# Engineering a nanobody against a coil containing protein

The target was a coil containing protein from unclassified Caudoviricetes, or possibly one domain of it.

Target sequence: MSNITIKEEFLAGTSFKAAITEARDLSRRMSVAYVEFQFNGVTCNIGQDADLFLAEEDYRDGATRITYA

Starting nanobody, numbered sequentially like the target: QVQLQESGGGLVQAGGSLRLSCAASGRTLSNYDVGWFRQAPGKEREFVATVLSSLGSVVYADFVKGRFTLSRDNAKNMVYLQMNSLKPEDTAVYYCGAIDPTLNPIRSENYEYWGQGTQVTVSS

Modelled complex:
């Protein structure tokens, strides 16, 4: 497994749910610990087994950084 | 079968910009992830960026650091790599490739189709 954090950029209009789902799937495809992206000013790091429900709750609750593995 | 053709390479001064294009024919790129790799003399082919077929998002290599932008135009069957703030170390032959979207896009051996390459030379 690579120690590299991979940075992903999403098109405008992508929903938060779609972004975190894609990032988790991508982290699995690439066998990396995290895929990192910015979403409306929120820094997200999403790993292969990330709890997407908790990530969505954190986003709704105004978190500025969201990290789940 | 997918046929890929890169264009837009050339000579540019450090700090300059170039826009590379990857044109596909034979089959649409819409079901492929499309990536750019580069290869300098005596070095292995290095991952630059890939645009994903699912959401159109882009994965960048760390050395890009916001200097390059990859975009896809499915209607034209084209992929573009906008390269800004170019440095002499960006000098290489740039290749576009197409890969099954289930495979790891940073591994060059996973790419099924490749173009012939376009030379980018950045002078100091």
């Amino acid at each position: 497994m690579s120690n590299i954090t991979i940075k992903e950029e999403f098109l405008a209009g992508t929903s938060f749910k779609a972004a975190i789902t894609e990032a988790r799937d991508l982290s699995r495809r690439m066998s990396v610990a995290y895929v990192e992206f910015q979403f409306n000013g929120v820094t997200c790091n999403i790993g292969q087994d990330a709890d997407l429900f908790l990530a969505e709750e954190d986003y709704r609750d105004g978190a500025t950084r969201i990290t789940y593995a | 079968q997918v046929q890929l053709q890169e264009s837009g390479g050339g000579l540019v001064q450090a700090g300059g910009s170039l826009r590379l294009s990857c044109a596909a024919s034979g089959r649409t790129l819409s079901n492929y992830d499309v990536g750019w790799f580069r290869q300098a003399p005596g070095k292995e082919r290095e991952f630059v960026a890939t645009v994903l077929s699912s959401l159109g998002s882009v994965v960048y290599a760390d050395f890009v650091k916001g200097r390059f932008t990859l975009s896809r135009d499915n209607a034209k069957n084209m992929v573009y790599l906008q390269m800004n703030s170019l440095k002499p170390e960006d000098t290489a032959v740039y290749y576009c490739g197409a890969i099954d979207p289930t495979l790891n896009p940073i591994r060059s051996e996973n790419y099924e189709y490749w173009g012939q390459g376009t030379q980018v030379t950045v002078s100091s």

All structures and binding outcomes here were computed predictions, with no affinity measurements behind them.

## The CDR2 backbone and the CDR3 loop

The first variant introduced V58→L/P101→T/I106→L into the starting nanobody, and the modelled interaction got weaker. In CDR2, V58 had made a backbone hydrogen bond with target strand residue E9, whereas L58 only grazed target K7 and E9. Neighbouring S57 also stopped packing against target F10. In CDR3, T101 kept the backbone hydrogen bond to target R29, D100 gained one, and L106 still lay against target M30. The losses pointed to disturbed strand pairing as a possible cause. The starting sequence remained the template, the best design so far and the basis of the next variant.

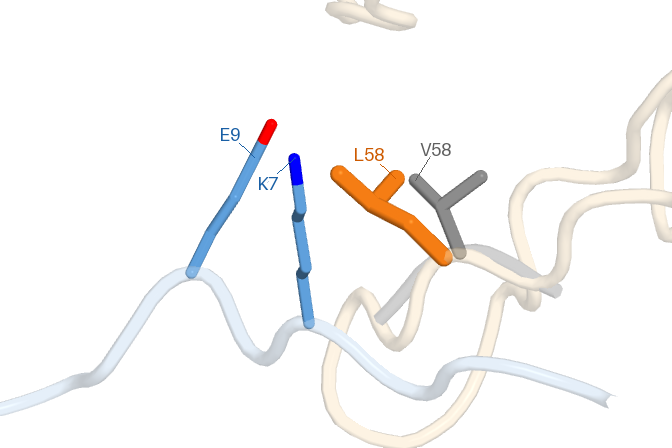
V58→L beside target K7 and E9, with the old binder laid onto the new pose, the old side chain gray, the new one orange and target residues blue. Throughout, dashed lines are the polar contacts of just the one model drawn; the text follows the consensus of the predictions, so the two can differ.

With T102→K/L103→P/N104→R in CDR3, the modelled interaction became stronger. Position 102 brushed target R29 before and after, while P103 lacked the backbone hydrogen bond that L103 had made to it. N104 had packed against target R29 and M30 and hydrogen bonded to the M30 backbone; R104 instead made a backbone hydrogen bond to R29. Elsewhere, binder F47 gained packing against target M30 as binder P105 lost it, binder V59 met target E8, and the binder I106 backbone bonded to that of target R29. Proline restricts backbone motion and may have helped reseat the loop, although no mutation was tested alone. All three entered the template.

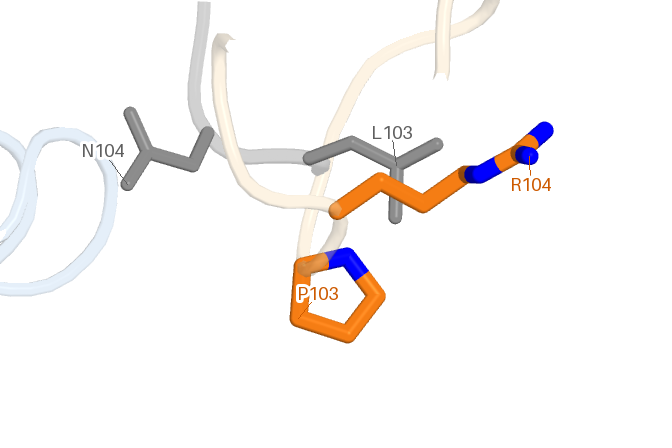
N104→R and L103→P, with the old binder laid onto the new pose and no target residue near enough to draw.

P101→T/I106→L/E112→D weakened the modelled interaction. Position 101 lost its faint contact with target R29, and position 112 had no lasting contact in either form. L106 still packed against target R29 and M30 but lacked the backbone bond to R29, and binder L52 came away from target L26. Leucine branches farther from the backbone than isoleucine, which may have altered the fit in this version of the loop. The template was unchanged.

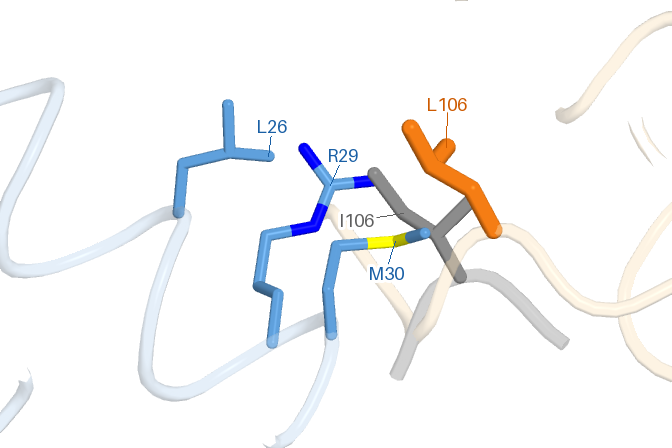
I106→L beside target L26, R29 and M30.

## The CDR2 turn and target E8, F10 and E22

The variant L55→M/G56→R/S57→V gave a much weaker modelled interaction. In the template, L55 packed against target F10, A18 and E22, and G56 skimmed target L11. S57 hydrogen bonded to target E8 and packed against E8 and F10. The variant could not be placed reliably, so its contacts were unknown. Valine lacks serine's hydroxyl, and arginine is bulkier than glycine and allows less backbone freedom, so either could have spoiled the turn. The mutations were dropped.

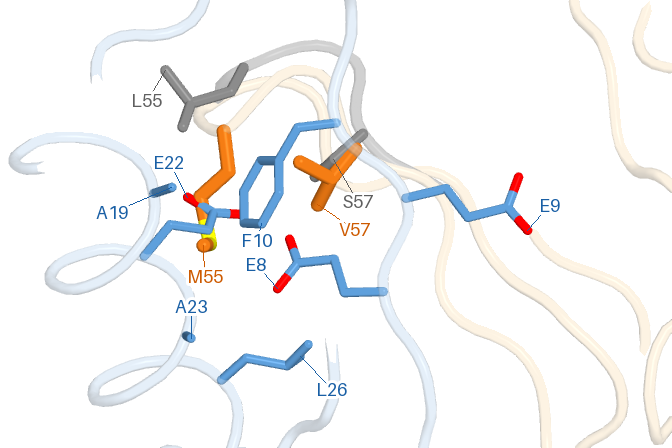
L55→M and S57→V laid onto the template's pose, near target residues including E8, F10 and E22.

After S57→Y/P101→Y/R104→Y, the modelled interaction was far weaker. The tyrosines replaced the serine against target E8 and F10, a proline at the edge of target R29, and the arginine with a backbone bond to R29. No dependable binding geometry emerged. A large ring at position 57 may have crowded the target, though the CDR3 mutations could also have contributed. The template was retained.

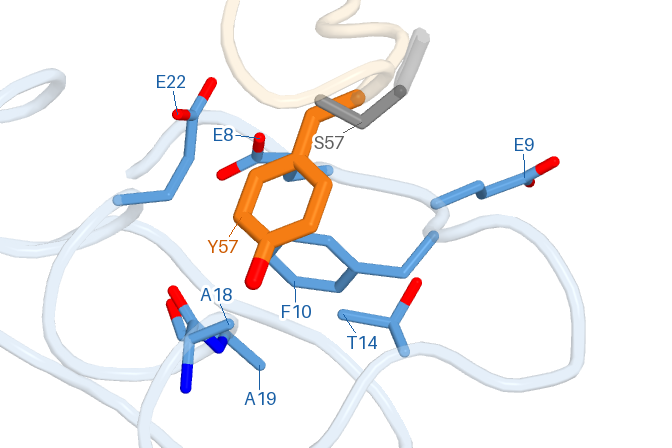
S57→Y laid onto the template's pose, among target residues including E8, F10, A18 and E22.

L52→I/S54→T/I106→L also left the modelled interaction much weaker. Binder L52 had packed against target L26, whereas I52 met target E22. T54 preserved the hydrogen bond to E22, and L106 kept both the backbone bond to target R29 and the packing against R29 and M30. These modest shifts did not readily explain so large a decline. One possibility was that CDR2 poorly accommodated isoleucine and threonine, both branched close to the backbone. The variant was set aside.

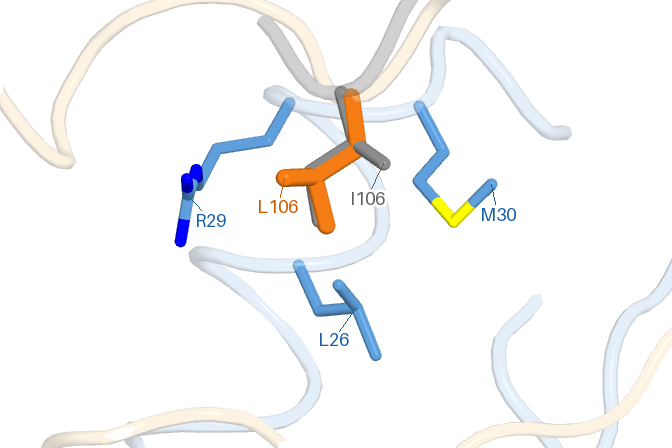
I106→L with target L26, R29 and M30.

Next came S54→N/S57→G/P105→T, which greatly weakened the modelled interaction. S54 and S57 had hydrogen bonded to target E22 and E8, respectively, while P105 had only brushed target R29. The variant's position on the target was uncertain. Serine offers a short hydrogen bond donor suited to a glutamate carboxylate, so lengthening one donor and removing the other plausibly loosened CDR2. None of the mutations was kept.

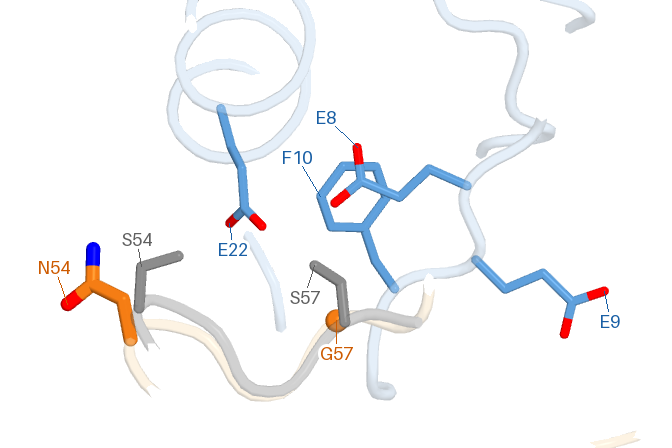
S57→G and S54→N beside target E8, E9, F10 and E22.

## CDR3 and its flanks along the target helix

I99→L/E109→S/E112→D made the modelled interaction stronger. None of the original residues had held a persistent target contact. Afterwards, L99 lightly touched target R29, while S109 and D112 still made no lasting contact. The contacts therefore did not explain the gain, which might have come from loop shape or the removal of a negative charge. This variant became the template.

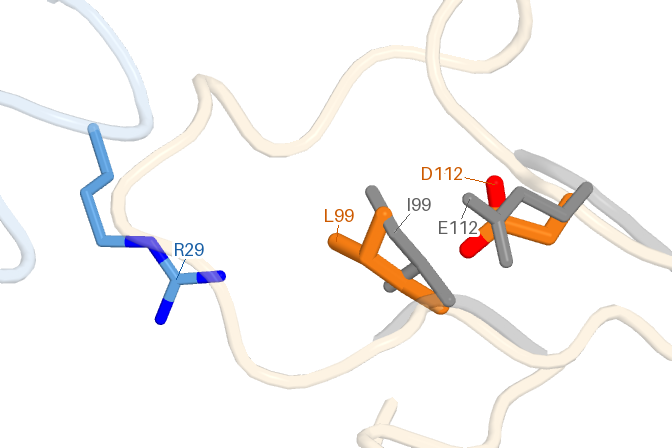
I99→L and E112→D, shown with target R29.

When the binder received L29→I/P101→T/I106→L, the modelled interaction got weaker. Neither its CDR1 position 29 nor position 101 engaged the target steadily, before or after. L106 retained packing against target R29 and M30 but lost the backbone bond to R29. Binder F47 also parted from target M30, and binder L52 from target E22, which it had touched in this template. A small change in seating could have accounted for these losses. The template stayed as it was.

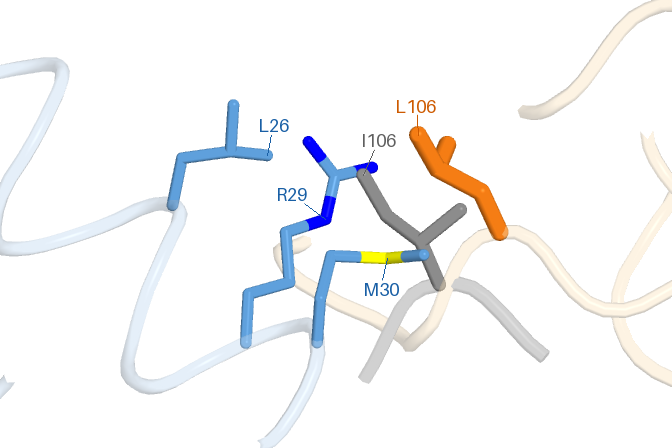
I106→L next to target helix residues L26, R29 and M30.

The combination P101→T/I106→L/N110→D strengthened the modelled interaction. Positions 101 and 110 had no stable target contacts in either form. L106 gave up the backbone bond and packing at target R29 and instead lay against target I6 and M30, both hydrophobic partners suited to leucine. Binder P103 gained packing and a backbone hydrogen bond with target R29, and binder R104 gained packing against target M30. Meanwhile, binder F47 lost contact with target M30, and target E22 lost its packing with binder L52 and its hydrogen bond with binder S57.

P101→T/I106→L had appeared in weaker variants with other partners, so its effect seemed to depend on context. D110 may have favoured a different loop arrangement, but it was never tested alone. All three mutations were carried forward.

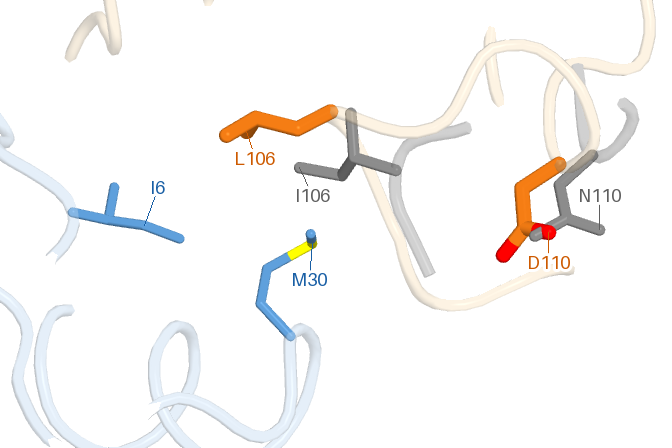
I106→L and N110→D with target I6 and M30, the old binder laid onto the new pose.

## Contacts across the target strand and helix

With S54→P/S57→G/L99→F, the modelled interaction became far weaker. The mutations removed the hydroxyls of the serines that had bonded to target E22 and E8, and enlarged a residue that had only grazed target R29. No reliable complex was predicted. Loss of the polar contacts was a plausible cause, perhaps compounded by proline's constraint on the turn. The template was kept.

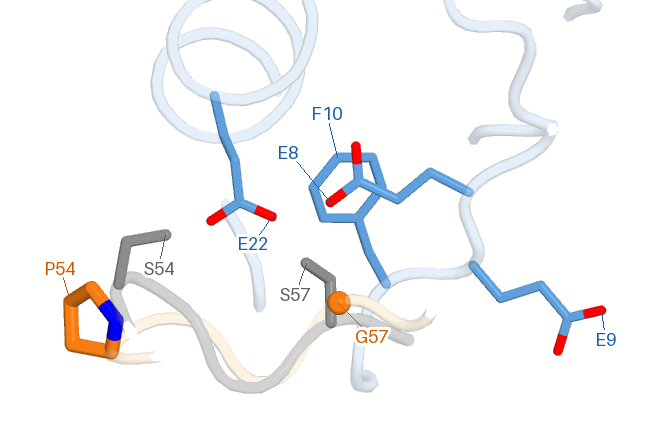
S57→G and S54→P near target E8, E9, F10 and E22.

L55→F/G56→L/S57→E sharply weakened the modelled interaction. L55 had rested against target F10, A18 and E22, G56 had skimmed target L11, and S57 had bonded to target E8. The new contacts could not be assigned with confidence. Every replacement was larger, and E57 would have brought negative charge near target E8 and E22, suggesting both crowding and repulsion. The variant was discarded.

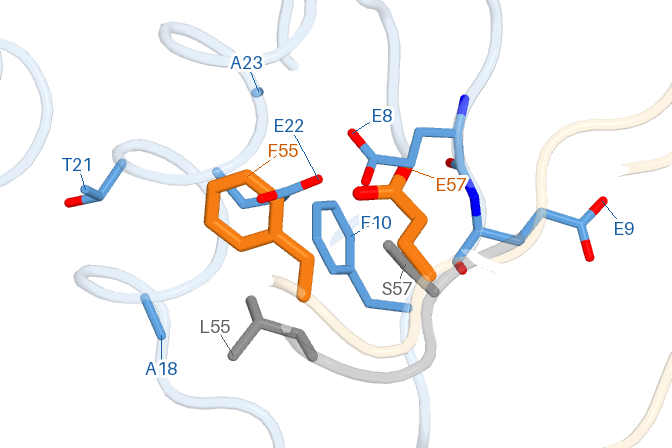
S57→E and L55→F laid onto the template's pose, with target residues including E8, F10, A18 and E22.

For D33→F/S57→N/L106→F, the result was a much weaker modelled interaction. In CDR1, D33 had formed a salt bridge with target R29, which phenylalanine could not reproduce. The other mutations enlarged the serine at target E8 and F10 and the leucine against target I6 and M30. Without a trustworthy pose, lost charge pairing could not be separated from poor fit. The template did not change.

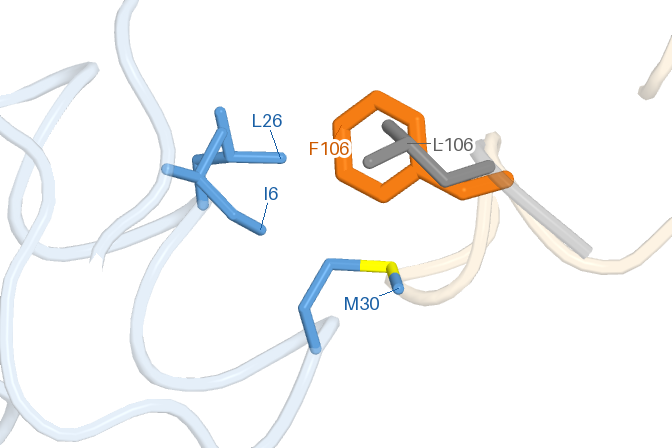
L106→F laid onto the template's pose beside target I6, L26 and M30.

Introducing V58→K/R104→M/R107→Y made the modelled interaction far weaker. V58 had paired its backbone with target E9, R104 had packed against target M30, and R107 had just reached M30. The variant found no well-defined placement. Although lysine might have seemed a good partner for E9, the existing bond ran between backbones, and valine's preference for strands may have mattered more. Removing the arginines could also have disturbed CDR3. These mutations were not retained.

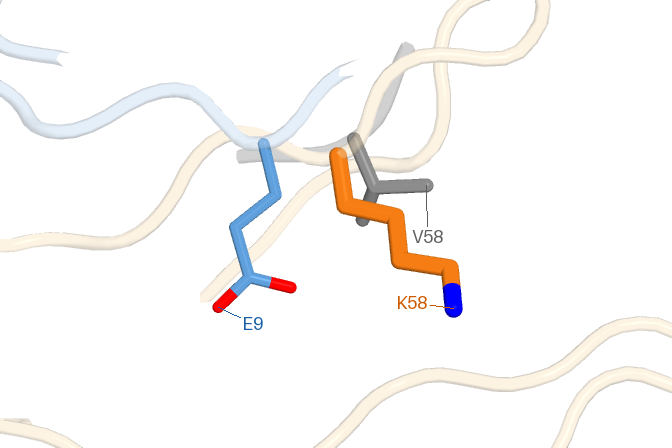
V58→K beside target E9.

S57→D/V59→A/L106→H produced a much weaker modelled interaction. S57 had bonded to target E8, V59 had packed against target I6 and E8, and L106 against target I6 and M30. The prediction left the new arrangement unresolved. Aspartate may have been repelled by E8, while the smaller alanine and more polar histidine may have covered the hydrophobic surface around I6 less well. The template was again unchanged.

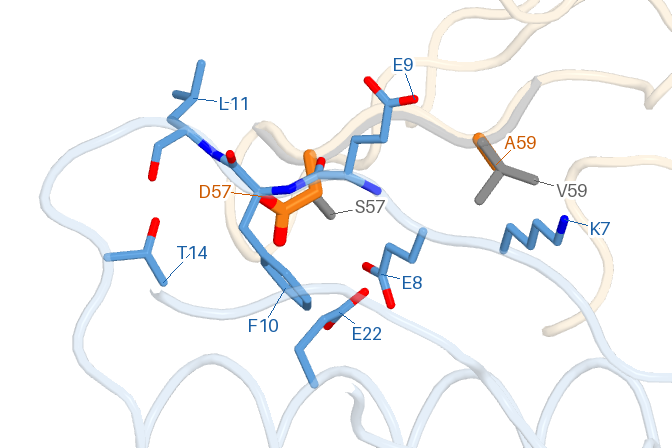
S57→D and V59→A laid onto the template's pose, near target residues including K7, E8, F10 and E22.

Under S57→Y/P103→Q/R104→K, the modelled interaction weakened greatly. The mutations replaced the serine at target E8 and F10, the proline that packed and bonded at target R29, and the arginine against target M30. No convincing pose was obtained. Lysine preserved the positive charge, but tyrosine may again have been too large, and glutamine may have relaxed the loop. The variant was not adopted.

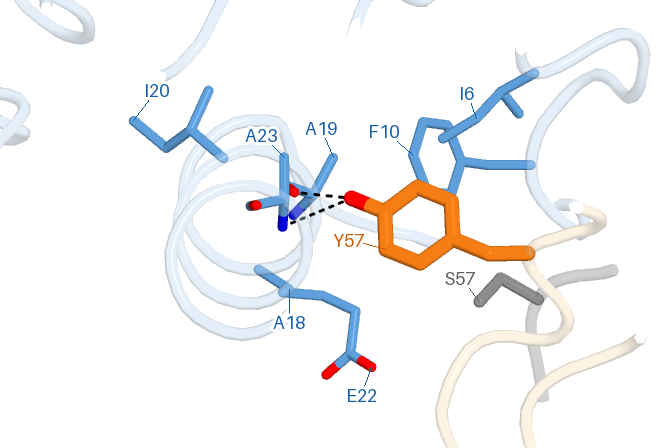
S57→Y among target residues including I6, F10, A19 and E22.

## The interface as a whole

The best design combined T102→K/L103→P/N104→R, I99→L/E109→S/E112→D and P101→T/I106→L/N110→D, all in CDR3. Its modelled interaction was far stronger than that of the starting nanobody, and its interface was predicted with confidence.

Final sequence: QVQLQESGGGLVQAGGSLRLSCAASGRTLSNYDVGWFRQAPGKEREFVATVLSSLGSVVYADFVKGRFTLSRDNAKNMVYLQMNSLKPEDTAVYYCGALDTKPRPLRSSDYDYWGQGTQVTVSS

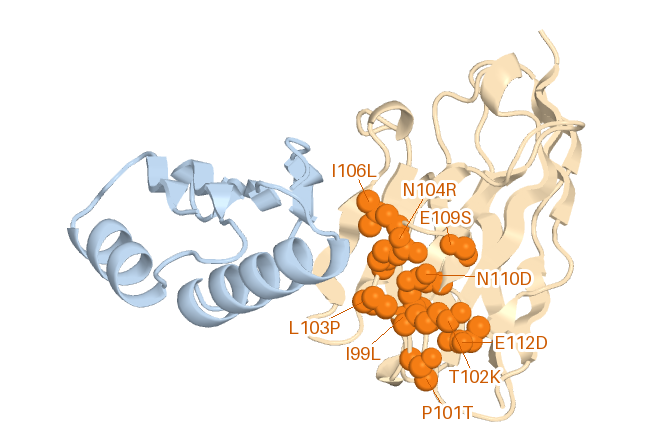
The whole final complex, with the target pale blue, the binder pale orange and side chains that differ from the start as orange spheres.

The predictions favoured a binder that kept its original CDR2. Small hydroxyl side chains at S54 and S57 bonded to target E22 and E8, while aliphatic L52 covered target L26 and L55 covered target F10, A18 and E22. Along the strand, binder V58 paired with the target E9 backbone, V59 packed against target I6 and E8, and framework Y60 rested on target E9. At the helix, the favoured arrangement had acidic D33 opposite target R29, P103 and P105 against that same arginine, and R104, P105 and L106 around target M30, with L106 also reaching target I6.

The predictions disfavoured every variant that replaced binder S57, whether with a smaller, larger or acidic residue, as well as those that altered S54 or V58 or put a ring at position 106. Because mutations always came in groups, these preferences remained inferences. On that evidence, this target was best served by preserving the compact CDR2 contacts and the salt bridge while varying CDR3, where even conservative mutations had to be judged together with their neighbours.